A phenylalanine on a helix of the target, the HTH-type transcriptional repressor AllR, was the most distinctive residue of this site, an aromatic ring among many charged side chains. A 73-residue minibinder was modelled against it. All structures and binding changes described here were computational predictions, not observations.

Target sequence: MALSSFGKILTVLDLFSVSRPVINVDVICDELGLSKPTSYRYLKELVSADILQRLSGTSGDYTLGPKIAVMDYISRTTDPLVQISKPFMQEISDRTELCCLLTHLNRDYCIDVHHEVYRDETLLSYGRGCPRPVYMGSSPKVIMAHLSKQRIHDYYERFSEKLAEVDFAHDEESFIARMKKIKKQGFYFSQGELDPKVSGLSVPVKFSSKEAPLALTVLASKNRFEFVNLNKLIETLQENANQIEKRFLALSENDQLAEFNNIAIF

Starting binder: SRDARIRALLRRALRSPDEDVRVTAAEYLGRLGVVDGESLAKLYLAAKDPRARAIYREQLEDYGPGARRVLER

That ring, the target's Phe227, lay against binder residues Glu38, Ala41, Tyr63, Ala67 and Val70. Nearby, the binder's Arg7 and Arg11 reached a target stretch containing Glu91, Asp94, Arg95 and Glu97. Each candidate carried substitutions in the binder and was compared with the reference, the best design so far.

The first candidate combined E38V and Y63L, and the predicted effect was neutral. Val38 packed on the target's Arg224 as well as Phe227. Leu63 kept the backbone hydrogen bond to the target's Val228 but lost the tyrosine's packing on Phe227. Gains and losses may have cancelled, and the reference stayed.

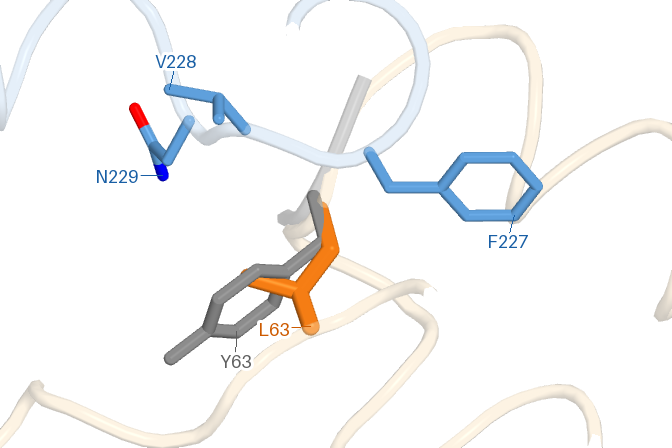
Y63L near the target's Phe227, Val228 and Asn229, with the old side chain gray, the new one orange and target residues blue. Throughout, dashed lines are the polar contacts of just the one model drawn; the discussion ignores those that don't recur across predictions.

G66V with R69E came out far behind in the prediction, with no reliable binding pose. The binder's Gly66 had made a backbone hydrogen bond to the target's Glu226, and Arg69 a salt bridge to it. Added bulk or charge repulsion could each have been responsible.

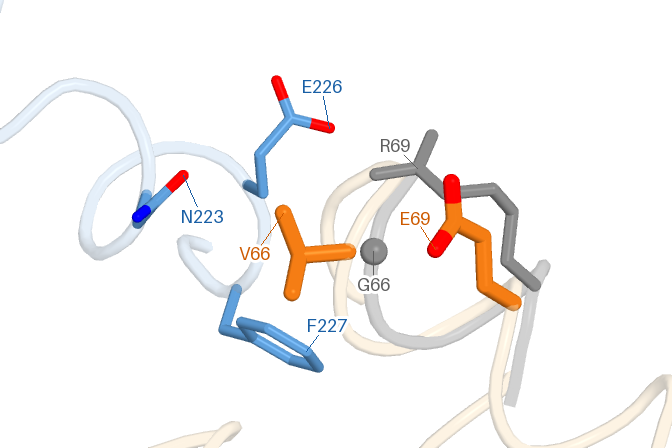
G66V and R69E laid onto the earlier pose, with the target's Asn223, Glu226 and Phe227.

E38Q left the prediction about level and was not kept. Glutamine packed on the target's Phe227 as glutamate had, suggesting that this contact did not need a negative charge.

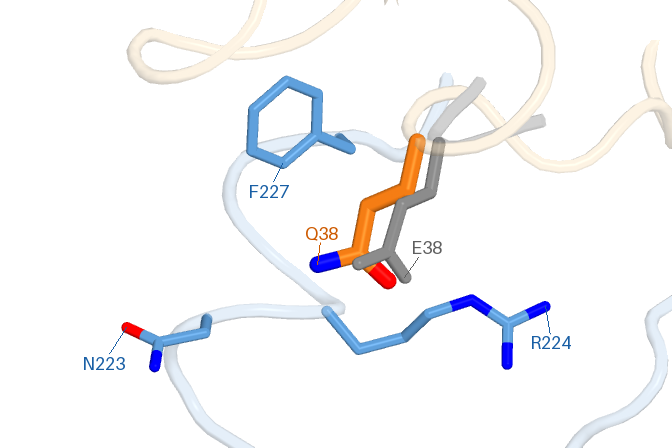
E38Q beside the target's Asn223, Arg224 and Phe227.

For G66A alone, the predicted effect was strongly negative, and the binder again lacked a dependable pose. A single added methyl group was enough. Glycine, with no side chain, probably let the binder's backbone come close enough to bond with the target's Glu226.

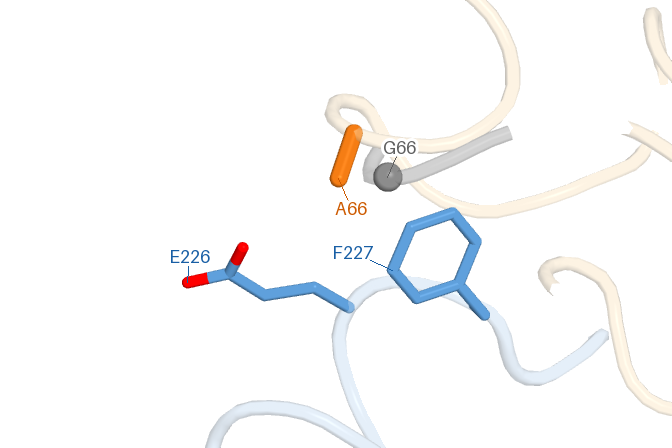
G66A beside the target's Glu226 and Phe227.

Pairing G66F with R69E put the candidate far behind in the prediction, with no convincing placement on the target. This fitted a lack of room at binder position 66. Since alanine there had been so damaging alone, the cost of losing the Arg69 salt bridge remained unknown.

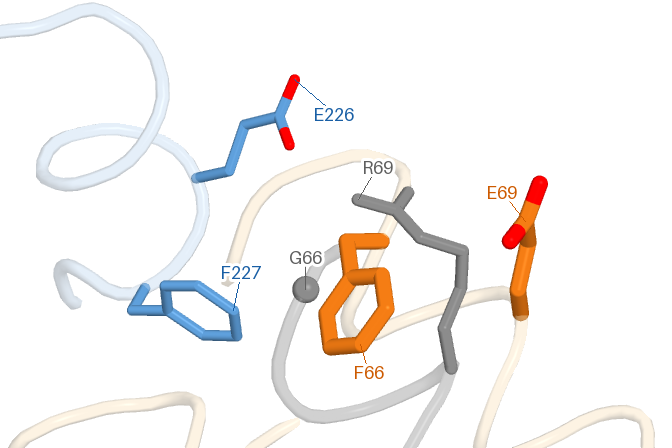
G66F and R69E with the target's Glu226 and Phe227.

G33R had a strongly negative predicted effect and left the pose uncertain. The binder's Gly33, in a loop, had only grazed the target's Arg95. Arginine may have crowded or repelled that residue, or the loop may have needed a backbone shape that glycine adopts easily.

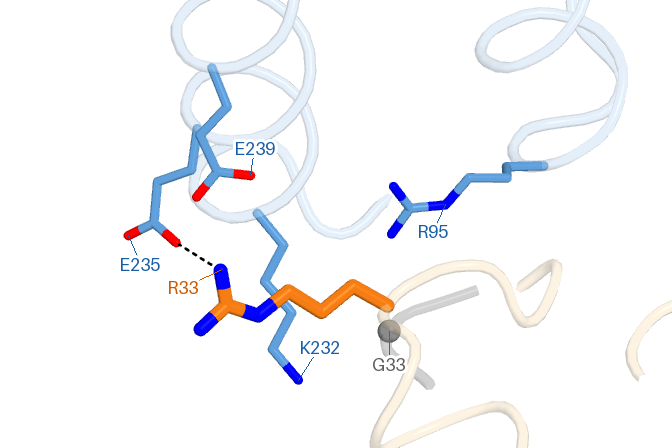
G33R with the target's Arg95, Lys232, Glu235 and Glu239.

D36R came out ahead in the prediction. The binder's Asp36 had sat close to the target's Glu97, negative beside negative. Arg36 formed a salt bridge with it and packed on both Glu97 and the target's Arg224, while the binder's Glu38 gained a salt bridge to Arg224. Turning repulsion into attraction apparently outweighed bringing two arginines together. This candidate became the reference.

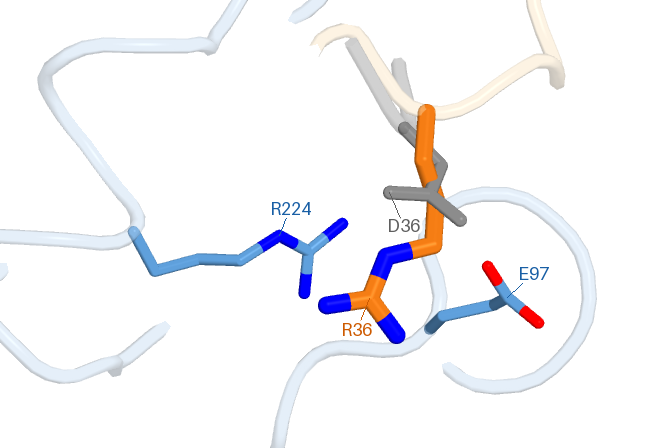
D36R with the target's Glu97 and Arg224.

With A41E, the predicted effect was negative. Alanine in the new reference and the glutamate replacing it both only brushed the target's Phe227, so the contacts explained little. A charge near the ring, with no partner, may have been costly.

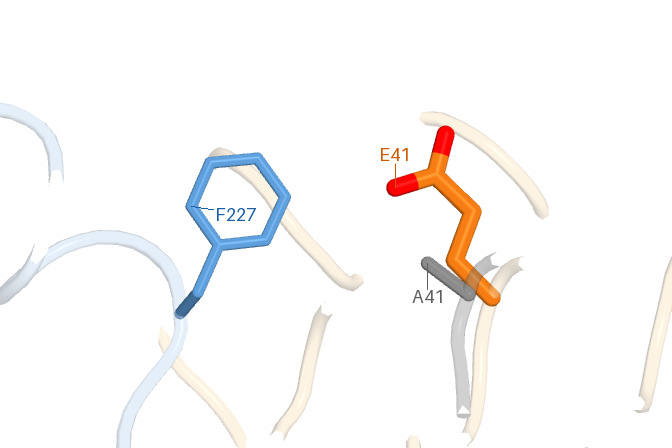
A41E near the target's Phe227.

V34F and P65V together made no clear difference to the prediction. Phe34 extended the valine's packing on the target's Arg95 to Thr96, and Val65 lay against the target's Glu226 as proline had. Meanwhile, the binder's Arg36 lost its packing on Arg224. Neither substitution was carried forward.

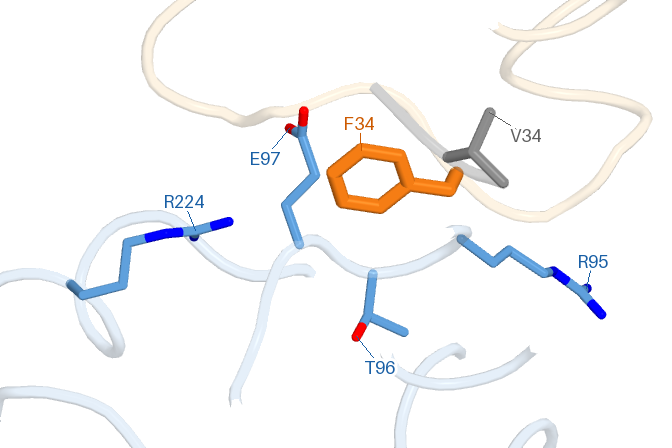
V34F with the target's Arg95, Thr96, Glu97 and Arg224.

The candidate carrying R11I and D62S fell behind in the prediction. The binder's Arg11 had hydrogen-bonded to the target backbone at Asp94 and Arg95 and formed a salt bridge with Glu97; the shorter, nonpolar isoleucine made no lasting contact. Binder position 62 was marginal before and after. Losing the arginine was the likelier cause, though it was not tested alone.

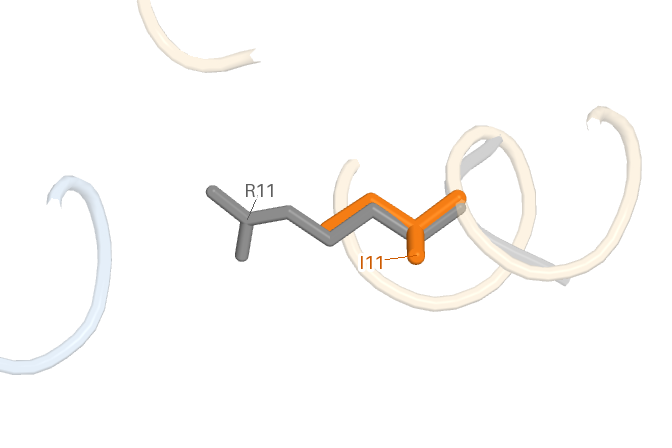
R11I, with the old binder laid onto the new pose and no target residue close enough to draw.

For R7Y with R31E, the predicted effect was positive. The binder's Arg7 had formed salt bridges with the target's Glu91 and Asp94 and packed on Arg95. Tyr7 hydrogen-bonded to Glu91 and lay across all three, its ring offering a broad, uncharged surface to side chains of either sign. Glu31 made a backbone hydrogen bond to the target's Lys232, where Arg31 had held no stable contact. Either could have supplied the gain, and both entered the reference.

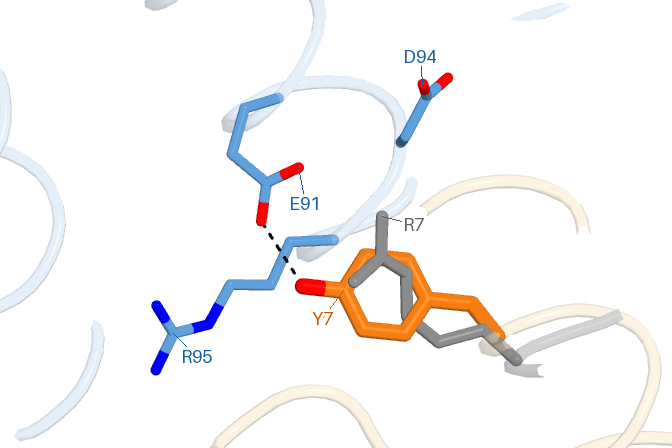
R7Y against the target's Glu91, Asp94 and Arg95.

V34S moved ahead in the prediction. Valine had only packed on the target's Arg95, whereas serine also hydrogen-bonded to its backbone. The binder's Tyr7 gained a hydrogen bond to Arg95 too, although Leu32 lost its own. A small hydroxyl-bearing side chain seemed well suited to this spot beside the target backbone, and Ser34 joined the reference.

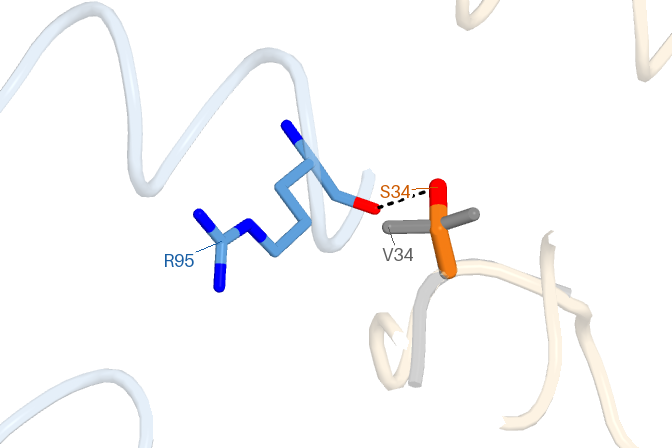
V34S beside the target's Arg95.

The predicted effect of S34K was strongly negative, with no trustworthy pose. Lysine removed the hydroxyl that had bonded to the target's Arg95 and would have put a positive charge near that residue. Size alone was an unlikely explanation, since phenylalanine had been tolerated here in an earlier pair.

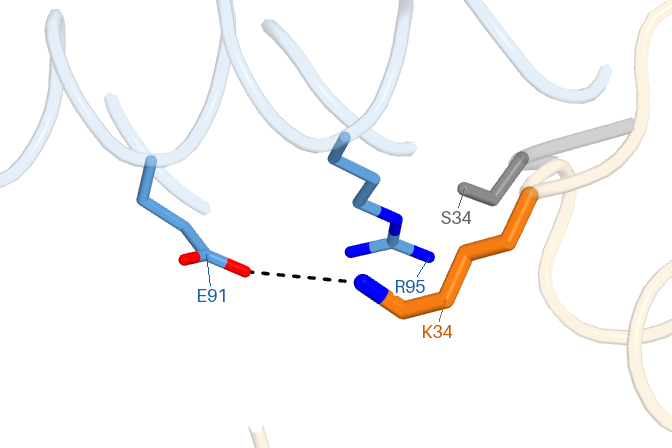
S34K with the target's Glu91 and Arg95.

S34I with D62W landed far behind in the prediction. Ile34 still packed on the target's Arg95 but lost the serine's hydrogen bond. Trp62, like aspartate, scarcely reached the target's Val228, Asn229 and Leu230. The lost bond probably contributed, but the contacts did not account for so large a drop, and the two substitutions could not be separated.

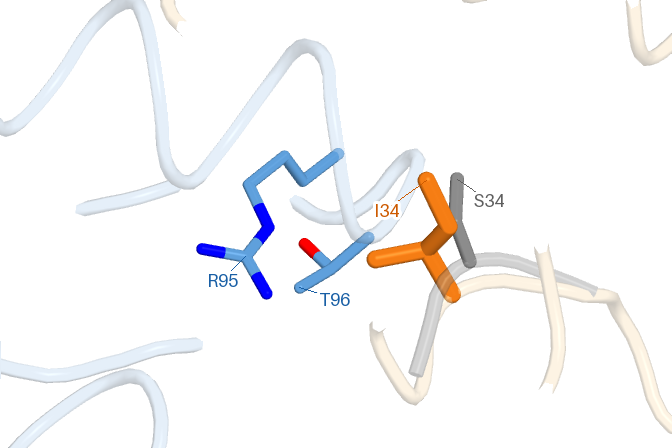
S34I with the target's Arg95 and Thr96.

S1R came out behind in the prediction. The binder's Ser1 had hydrogen-bonded to the target's Glu91, while Arg1 found no steady partner. The binder's Arg2 gained a salt bridge to Glu91, but that apparently did not make up the loss.

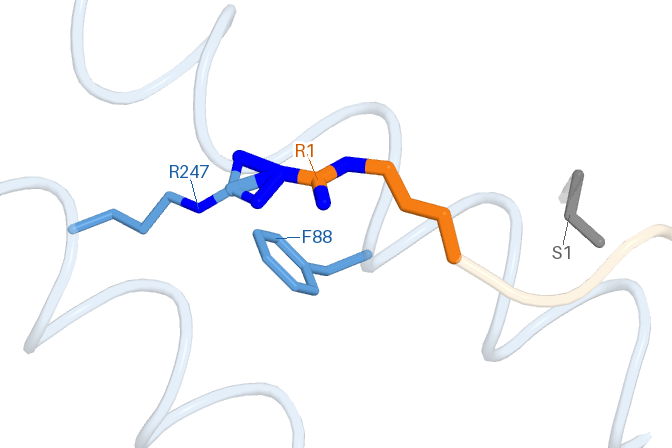
S1R, with the old binder laid onto the new pose, and the target's Phe88 and Arg247.

D3E was essentially neutral in the prediction and was not kept. The binder's Asp3 had sat near the like-charged Glu91 of the target. The longer glutamate packed against that residue but was still negative, which may explain why little changed.

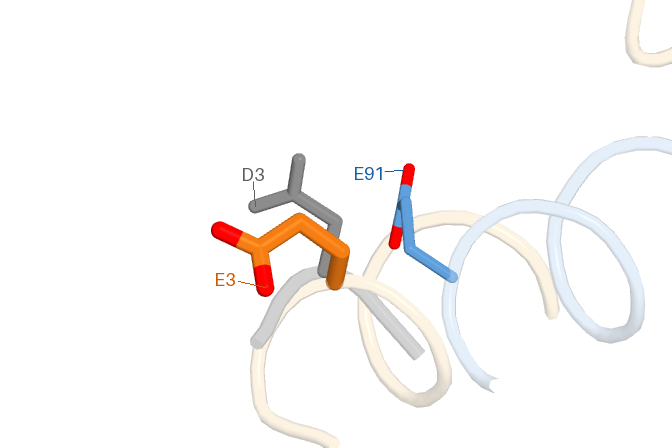
D3E beside the target's Glu91.

With L32V, the prediction held roughly steady, and the reference stood. Both side chains made only glancing contact with the target's Arg95 and Thr236, so the smaller one probably had little to lose.

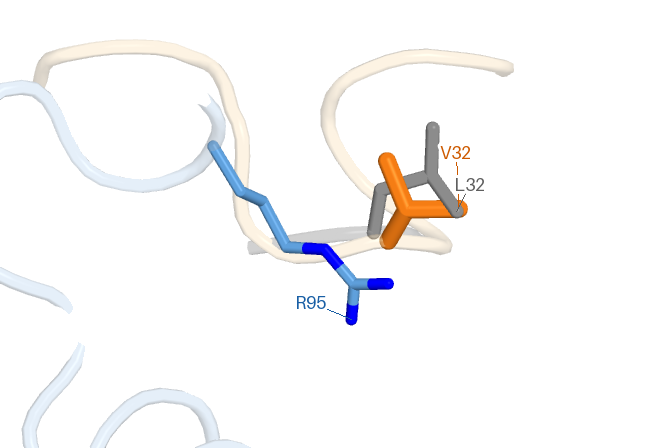
L32V near the target's Arg95.

The best design overall was the V34S candidate, which also carried R7Y, R31E and D36R. It came out far ahead of the start in the prediction, with a confidently modelled interface.

Final binder: SRDARIYALLRRALRSPDEDVRVTAAEYLGELGSVRGESLAKLYLAAKDPRARAIYREQLEDYGPGARRVLER

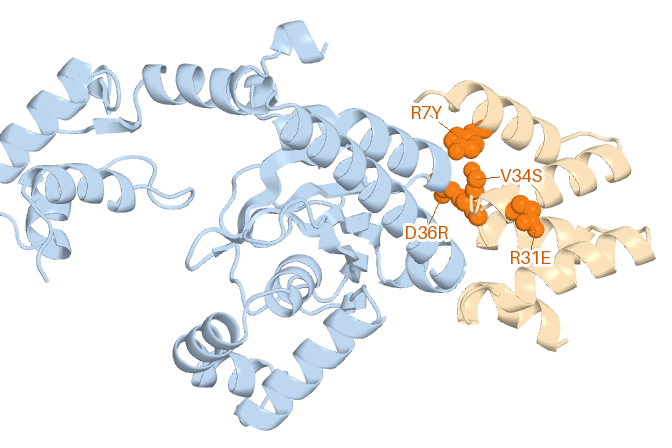
The final complex, with the target pale blue, the binder pale orange and the side chains that differ from the start as orange spheres.

The predictions favored a binder that held two patches of this target. Along the target's Glu91 to Glu97, they favored arginines at binder positions 11 and 36 to pair with Glu97, serine at 34 to bond with the Arg95 backbone, and serine at 1 for Glu91. Tyrosine at 7, spread over Glu91, Asp94 and Arg95, was favored jointly with glutamate at 31. Around the target's Glu226, Phe227 and Val228, they favored close backbone hydrogen bonds from binder glycines 37, 64 and 66, with Glu38, Tyr63 and Ala67 packed on the ring.

Binder positions 3, 32 and 38 tolerated conservative changes. The predictions argued against any side chain tried at 66, long positive side chains at 1, 33 or 34, an acid at 41 and, less certainly, giving up Arg11.